# Side-chain substitutions in a nanobody against a SiaC family protein

The target is a SiaC family regulatory phosphoprotein domain-containing protein from Bacteroidales, possibly a single domain of it. The site is a helical surface with an adjoining loop and strand.

Target sequence: MDKLFWEGTETTPQVLLDPESQKYEIKGRSFPEDPVEFYQPIFEWIDNNLPEIDHKIIMDMYIEYFNSSSNRMILLIMKKLEEHLMHGKDIHIKWNYDDEEVLGDGQMYSSLIKIPFELNEVSV

Starting nanobody (VHH): QVQLQESGGGLVQPGGSLRLSCAASGSIVSDYVMGWYRQPPGKQREWVATINMNGRLFYADSVKGRFAISRDNAKNTVYLQMNDLKPEDTAVYYCNALSLDYSSWGQGTQVTVSS

Predicted structure:
């Protein structure tokens, strides 16, 4: 089981997917120039590593701002996680928000996928 | 586009109960993420409760265990049952309908909890 980590930038979130510490985080701002190239390693990591994970996975997400192409990629990440949930993995999403727009995005995602959701207010 | 009308607000003593209604027209409530929000005096609007398109329920921490959101598709109406009301629940309560394309708001109904 491999760790995936990179630091956030002004335009891309920090990503930490670490089975050893049981931390699964995507946090920051997301409007990369090439959203498919940025997010592709996350899809690959999920398919290569989740089958070997036996503990509860809480995907802890806090996307302070993201454009429509990133919105699509985030939904596709959630659908990839949902595939593994349907094959018996214990997966939850923690969606953090600091305003109504980010809250609305999480509420909408919760209607589009079957993964258990928590909507968590973050103090700014 | 959906139009929303709240009702059921009023003056109530601490520990009392109220049931808010949000009647929708122009579209059906099950096609939206339906929510209740409130704006306390002098504060920004805050989220209270949500029933999503699949019927899943979500609550703000401040109202968990006291408030219950529900949906009646036959009446095209969403409700907020408010129990064990406290002075800090005093606010204008708004119904919201959220879709991928837009958000629609009601005009609000006043709830006042006064000792």

Nothing is tested experimentally: all structures and binding effects are model predictions. Numbering is sequential along each chain and follows no antibody scheme. Each candidate is built from and compared with the baseline, the best design so far.

## 1. F58R + L98I

Binder Phe58 (CDR2) rests on target Ser110, Phe117 and Leu119, and Leu98 (CDR3) on target Gly104 and Met108. The candidate is predicted to bind far worse than the baseline. No reliable pose emerges. Arginine may suit the hydrophobic patch poorly, though either substitution could be responsible.

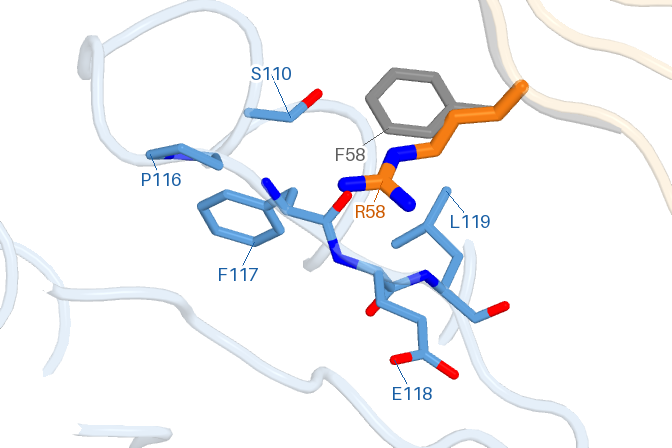
F58R overlaid on the baseline pose near target Ser110, Phe117 and Leu119, with the old side chain gray, the new one orange and target residues blue. These views use one predicted model apiece and draw its polar contacts as dashes; a bond that most other predictions lack is treated as absent in the text.

## 2. V33L + N54P

Binder Val33 (CDR1) touches target Gln107 and Met108, while Asn54 (CDR2) hydrogen-bonds to the target's Ser111 backbone. Predicted affinity is severely compromised. The placement is uncertain; leucine may crowd the helix, and proline cannot donate a hydrogen bond.

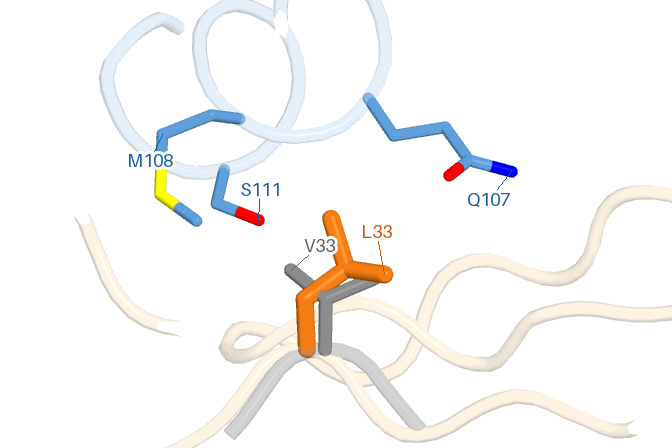
V33L near target Gln107, Met108 and Ser111.

## 3. T50S + L100W

Binder Thr50 (CDR2) touches and hydrogen-bonds to target Gln107; Leu100 (CDR3) contacts target Met108. In the model, the pair greatly helps binding and becomes the baseline. Ser50 keeps the hydrogen bond, while Trp100 spans target Met108, Tyr109 and Leu112. Broader hydrophobic coverage is a plausible cause, although neither substitution is isolated.

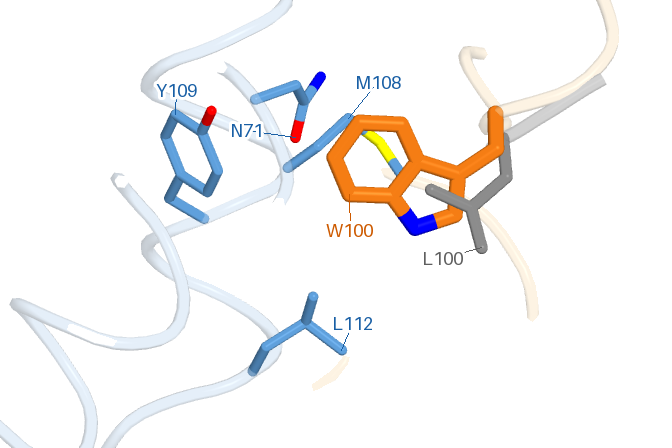
L100W near target Asn71, Met108, Tyr109 and Leu112.

## 4. N52D + R56L

In CDR2, binder Asn52 hydrogen-bonds to target Ser110 and touches Ser111, while Arg56 bonds to the backbone of target Ile113 and Ile115. Computed binding worsens sharply. Asp52 retains only the Ser111 contact, and Leu56 has no stable partner. Neither side chain can donate to backbone carbonyls, which may explain the loss.

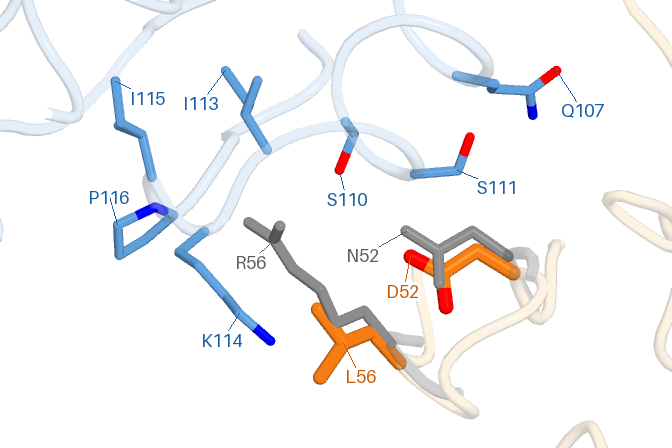
R56L and N52D near target Ser110, Ser111, Ile113 and Ile115.

## 5. M53L + W100L

Binder Met53 (CDR2) contacts target Met108 and Ser111, and Trp100 covers target Met108, Tyr109 and Leu112. Against the baseline, predicted binding is worse. Leu53 keeps a backbone hydrogen bond to Ser111 but loses Met108, while Leu100 reaches only Met108. Both changes probably reduce hydrophobic burial.

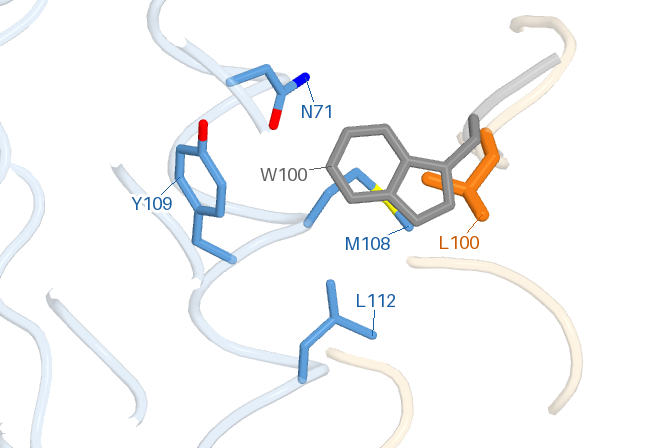
W100L near target Met108, Tyr109 and Leu112.

## 6. S50N + F58D

Binder Ser50 bonds to target Gln107, and Phe58 lies against target Ser110, Phe117 and Leu119. Modelled affinity falls steeply. Asn50 preserves the bond, but Asp58 touches only Leu119, and binder Asn52 and Met53 each lose a hydrogen bond. A carboxylate on the nonpolar patch is the likelier cause.

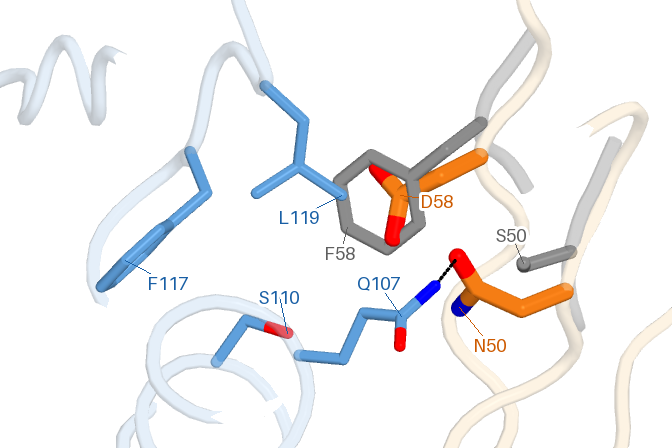
F58D and S50N near target Gln107, Ser110, Phe117 and Leu119.

## 7. V33S + F58L

Binder Val33 sits against target Gln107, and Phe58 against the patch around target Phe117. These substitutions are expected to hinder binding greatly. The model finds no dependable pose, perhaps because both smaller side chains offer less nonpolar surface.

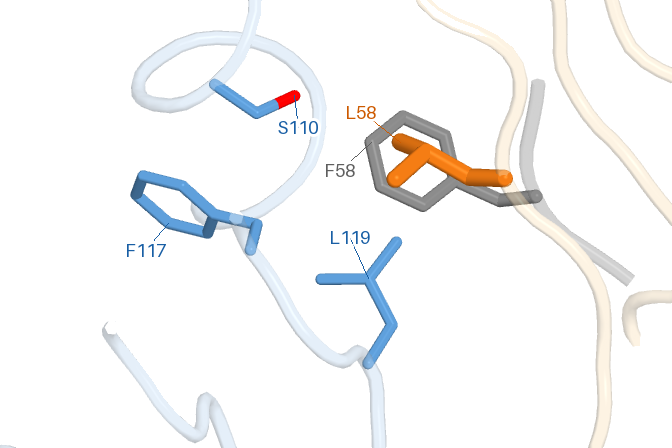
F58L near target Ser110, Phe117 and Leu119.

## 8. S99E + W100F

Binder Ser99 (CDR3) grazes target Met108, which Trp100 covers along with Tyr109 and Leu112. The predicted verdict is much weaker binding. Glu99 remains peripheral, and Phe100 touches only Met108. The smaller ring seems to lack tryptophan's reach, though the added charge may also matter.

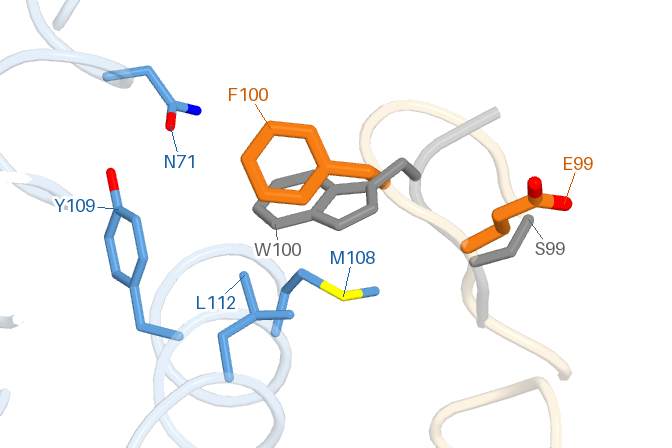
W100F and S99E near target Met108, Tyr109 and Leu112.

## 9. L98Y + S99T

Binder Leu98 contacts target Gly104 and Met108, while Ser99 only brushes Met108. The candidate is predicted to bind better and replaces the baseline. Tyr98 keeps leucine's contacts and adds hydrogen bonds to target Asp105 and the Glu101 backbone, which may account for the gain. Thr99 stays marginal. Binder Trp100 trades target Leu112 for Asp105, and the CDR2 hydrogen bonds rearrange.

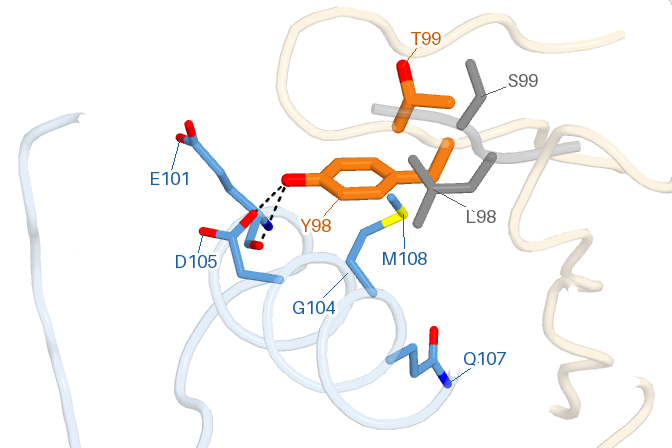
L98Y and S99T near target Glu101, Gly104, Asp105 and Met108.

## 10. V33T + W100L

Binder Val33 meets target Gln107 and Met108; Trp100 now lies against target Asn71, Asp105, Met108 and Tyr109. Expected affinity is badly compromised. No convincing complex forms in the model. Losing the indole could contribute, as could placing a hydroxyl beside Met108.

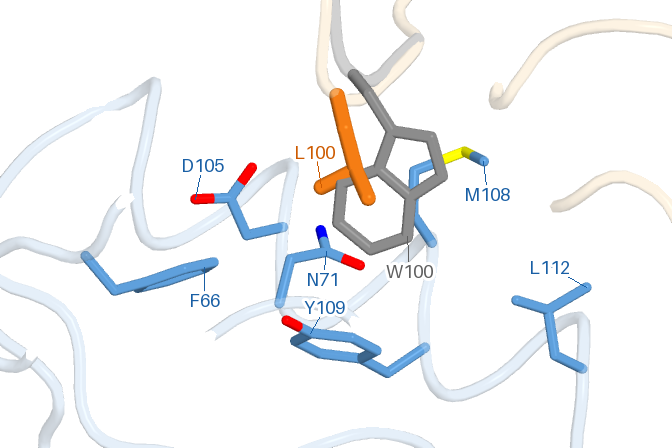
W100L near target Asn71, Asp105, Met108 and Tyr109.

## 11. N54K + F58L

Binder Asn54 bonds to the backbone of target Ser110 and Ser111, and Phe58 covers Ser110, Phe117 and Leu119. In the model, this pair strongly hinders binding. The pose is unresolved. A second setback involving Leu58 suggests that the ring matters, but lysine's effect cannot be separated.

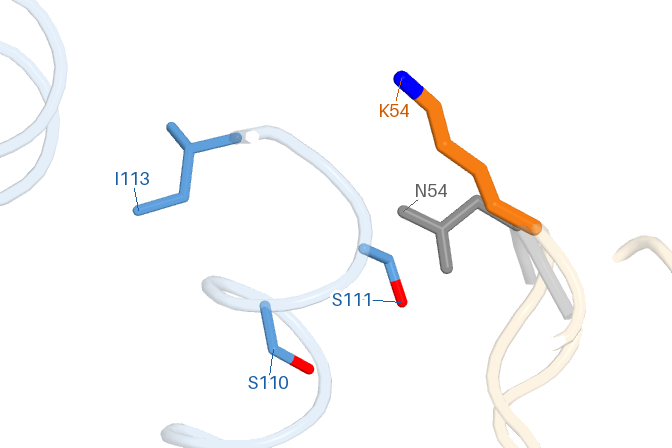
N54K overlaid on the baseline pose near target Ser110, Ser111 and Ile113.

## 12. S50T + W100L

Binder Ser50 bonds to target Gln107, while Trp100 spans target Asn71, Asp105, Met108 and Tyr109. Computed binding worsens greatly. No trustworthy pose remains, even though both residues are those of the starting design. This suggests that Tyr98 and Thr99 cannot substitute for the earlier gain.

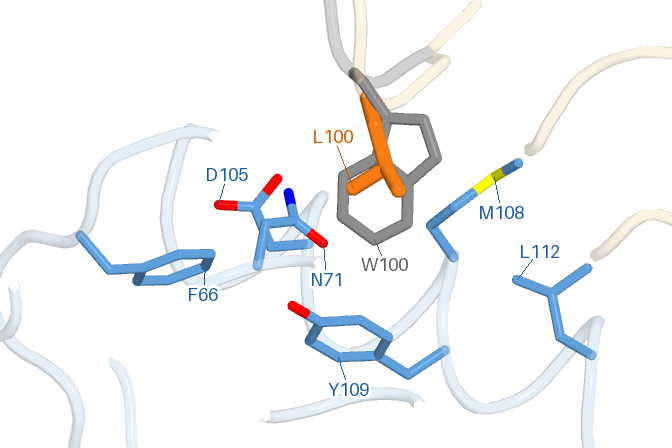
W100L near target Phe66, Asn71, Met108 and Tyr109.

## 13. Y98K + T99D

Binder Tyr98 bonds to target Glu101 and Asp105 and touches Gly104 and Met108; Thr99 skims Met108. Relative to the baseline, the candidate is predicted to bind worse. Lys98 contacts only Gly104, forming no salt bridge with the nearby acids, and Asp99 stays peripheral. Binder Asn52 and Asn54 lose bonds to target Ser111, while Arg56 gains one to Lys114. The new charges may pay a desolvation cost without finding partners.

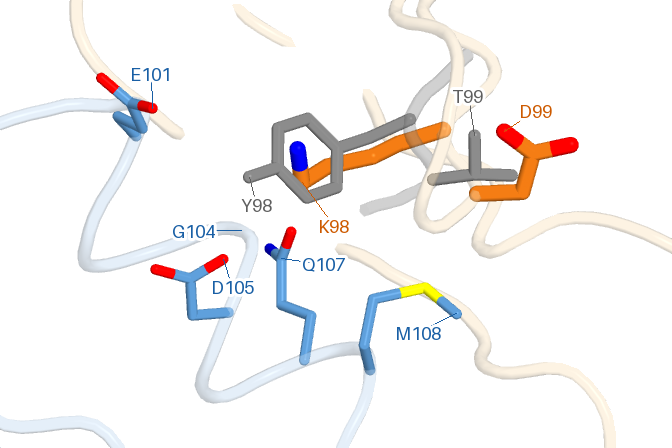
Y98K and T99D near target Glu101, Gly104, Asp105 and Met108.

## 14. N52Y + M53S

Binder Asn52 bonds to target Ser110 and Ser111, and Met53 lies against Met108 and Ser111. Modelled affinity is heavily compromised. The nanobody cannot be placed reliably. Tyrosine may be too bulky here, while serine gives up methionine's nonpolar reach.

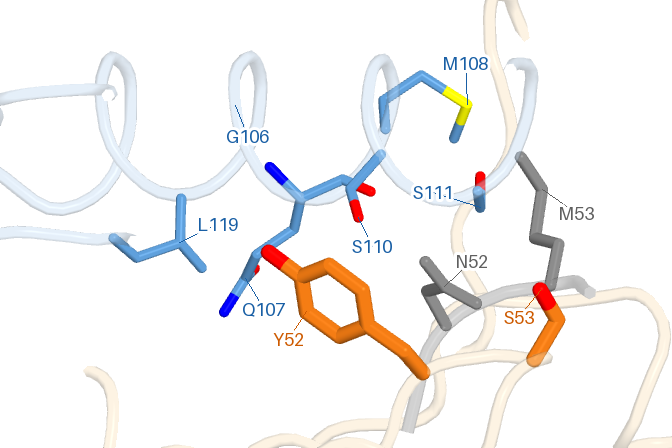
N52Y and M53S near target Met108, Ser110 and Ser111.

## 15. N52G + N54D

Binder Asn52 and Asn54 both hydrogen-bond to target Ser110 and Ser111. The pair is predicted to be roughly binding-neutral, and the baseline stays. Those bonds disappear: Gly52 hardly reaches Ser111, and Asp54 simply rests against it. Binder Arg56 picks up the Ser110 backbone and Phe58 gains target Gln107, possibly compensating.

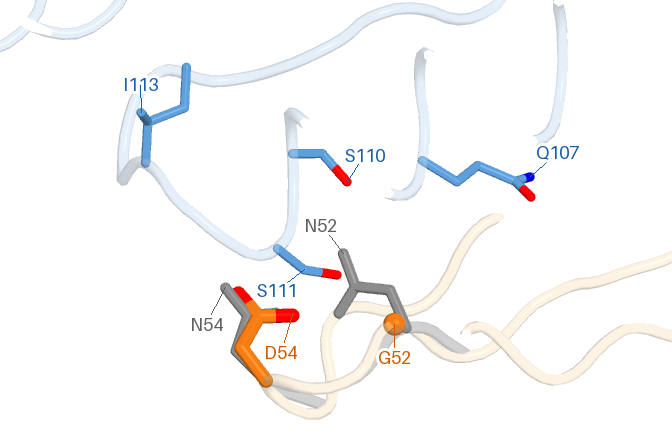
N54D and N52G near target Gln107, Ser110 and Ser111.

## 16. S50G + Y98D

Binder Ser50 bonds to target Gln107, and Tyr98 to target Glu101 and Asp105. The computed verdict is far weaker binding. No credible pose is found. Aspartate could be repelled by the two acids, and glycine lacks the hydroxyl that engages Gln107.

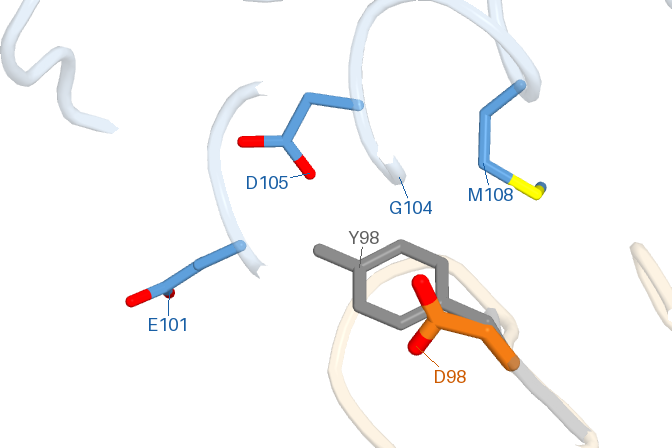
Y98D overlaid on the baseline pose near target Glu101, Gly104, Asp105 and Met108.

## 17. N52P + Y98I

Binder Asn52 bonds to target Ser110 and Ser111, while Tyr98 engages target Glu101, Gly104, Asp105 and Met108. The candidate is predicted to bind better and becomes the baseline. Pro52 touches only Ser111, and Ile98 only Gly104. Binder Arg56 gains the Ser110 backbone, but Met53 loses its hydrogen bond and Trp105 its contact with target Glu100.

The contacts do not explain the gain; proline may stiffen CDR2 in a useful shape. Ile98's presence here also points toward Arg58 as the problem in the first candidate.

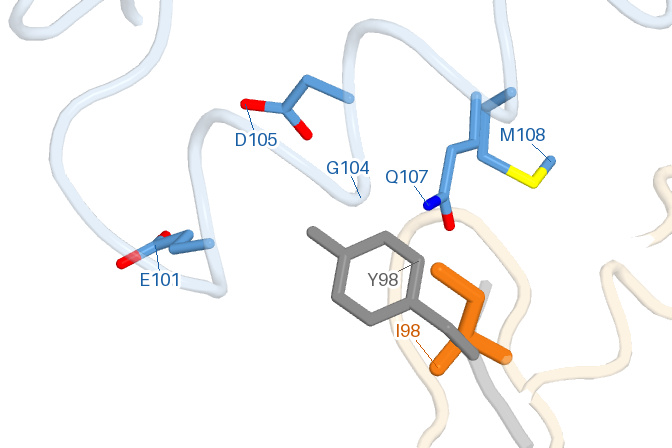
Y98I near target Glu101, Gly104, Asp105 and Met108.

## Final design and what the predictions favor

The best design carries T50S + N52P + L98I + S99T + L100W. It has a confidently modelled interface and is predicted to bind far better than the starting nanobody.

Final sequence: QVQLQESGGGLVQPGGSLRLSCAASGSIVSDYVMGWYRQPPGKQREWVASIPMNGRLFYADSVKGRFAISRDNAKNTVYLQMNDLKPEDTAVYYCNAITWDYSSWGQGTQVTVSS

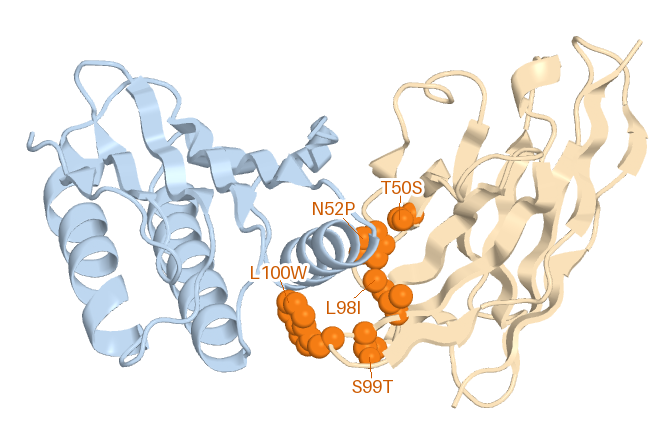
The final complex, with the target pale blue, the binder pale orange and side chains that differ from the start as orange spheres.

Because substitutions come in pairs, single-position preferences are inferences. The predictions most consistently favor two binder aromatics: Trp100 over target Met108 and Tyr109, and Phe58 against target Phe117 and Leu119. Every candidate that replaces either fares worse.

Along the helix, they favor binder Val33 and Met53 beside target Met108, and a small hydrogen-bonding residue, Ser50, at target Gln107. Binder Arg56 supplies hydrogen bonds to the target backbone at Ser110, Ile113 and Ile115. In the untested framework, binder Tyr37 and Trp47 cover target Leu103, and Arg45 forms a salt bridge with target Glu100.

Binder position 98 accepts uncharged, largely hydrophobic residues over target Gly104, and position 52 accepts compact, uncharged ones. Neither needs its side-chain hydrogen bonds. The predictions argue against shrinking the two aromatics, adding bulk at 52, removing Arg56, or placing a charge at 58 or 98.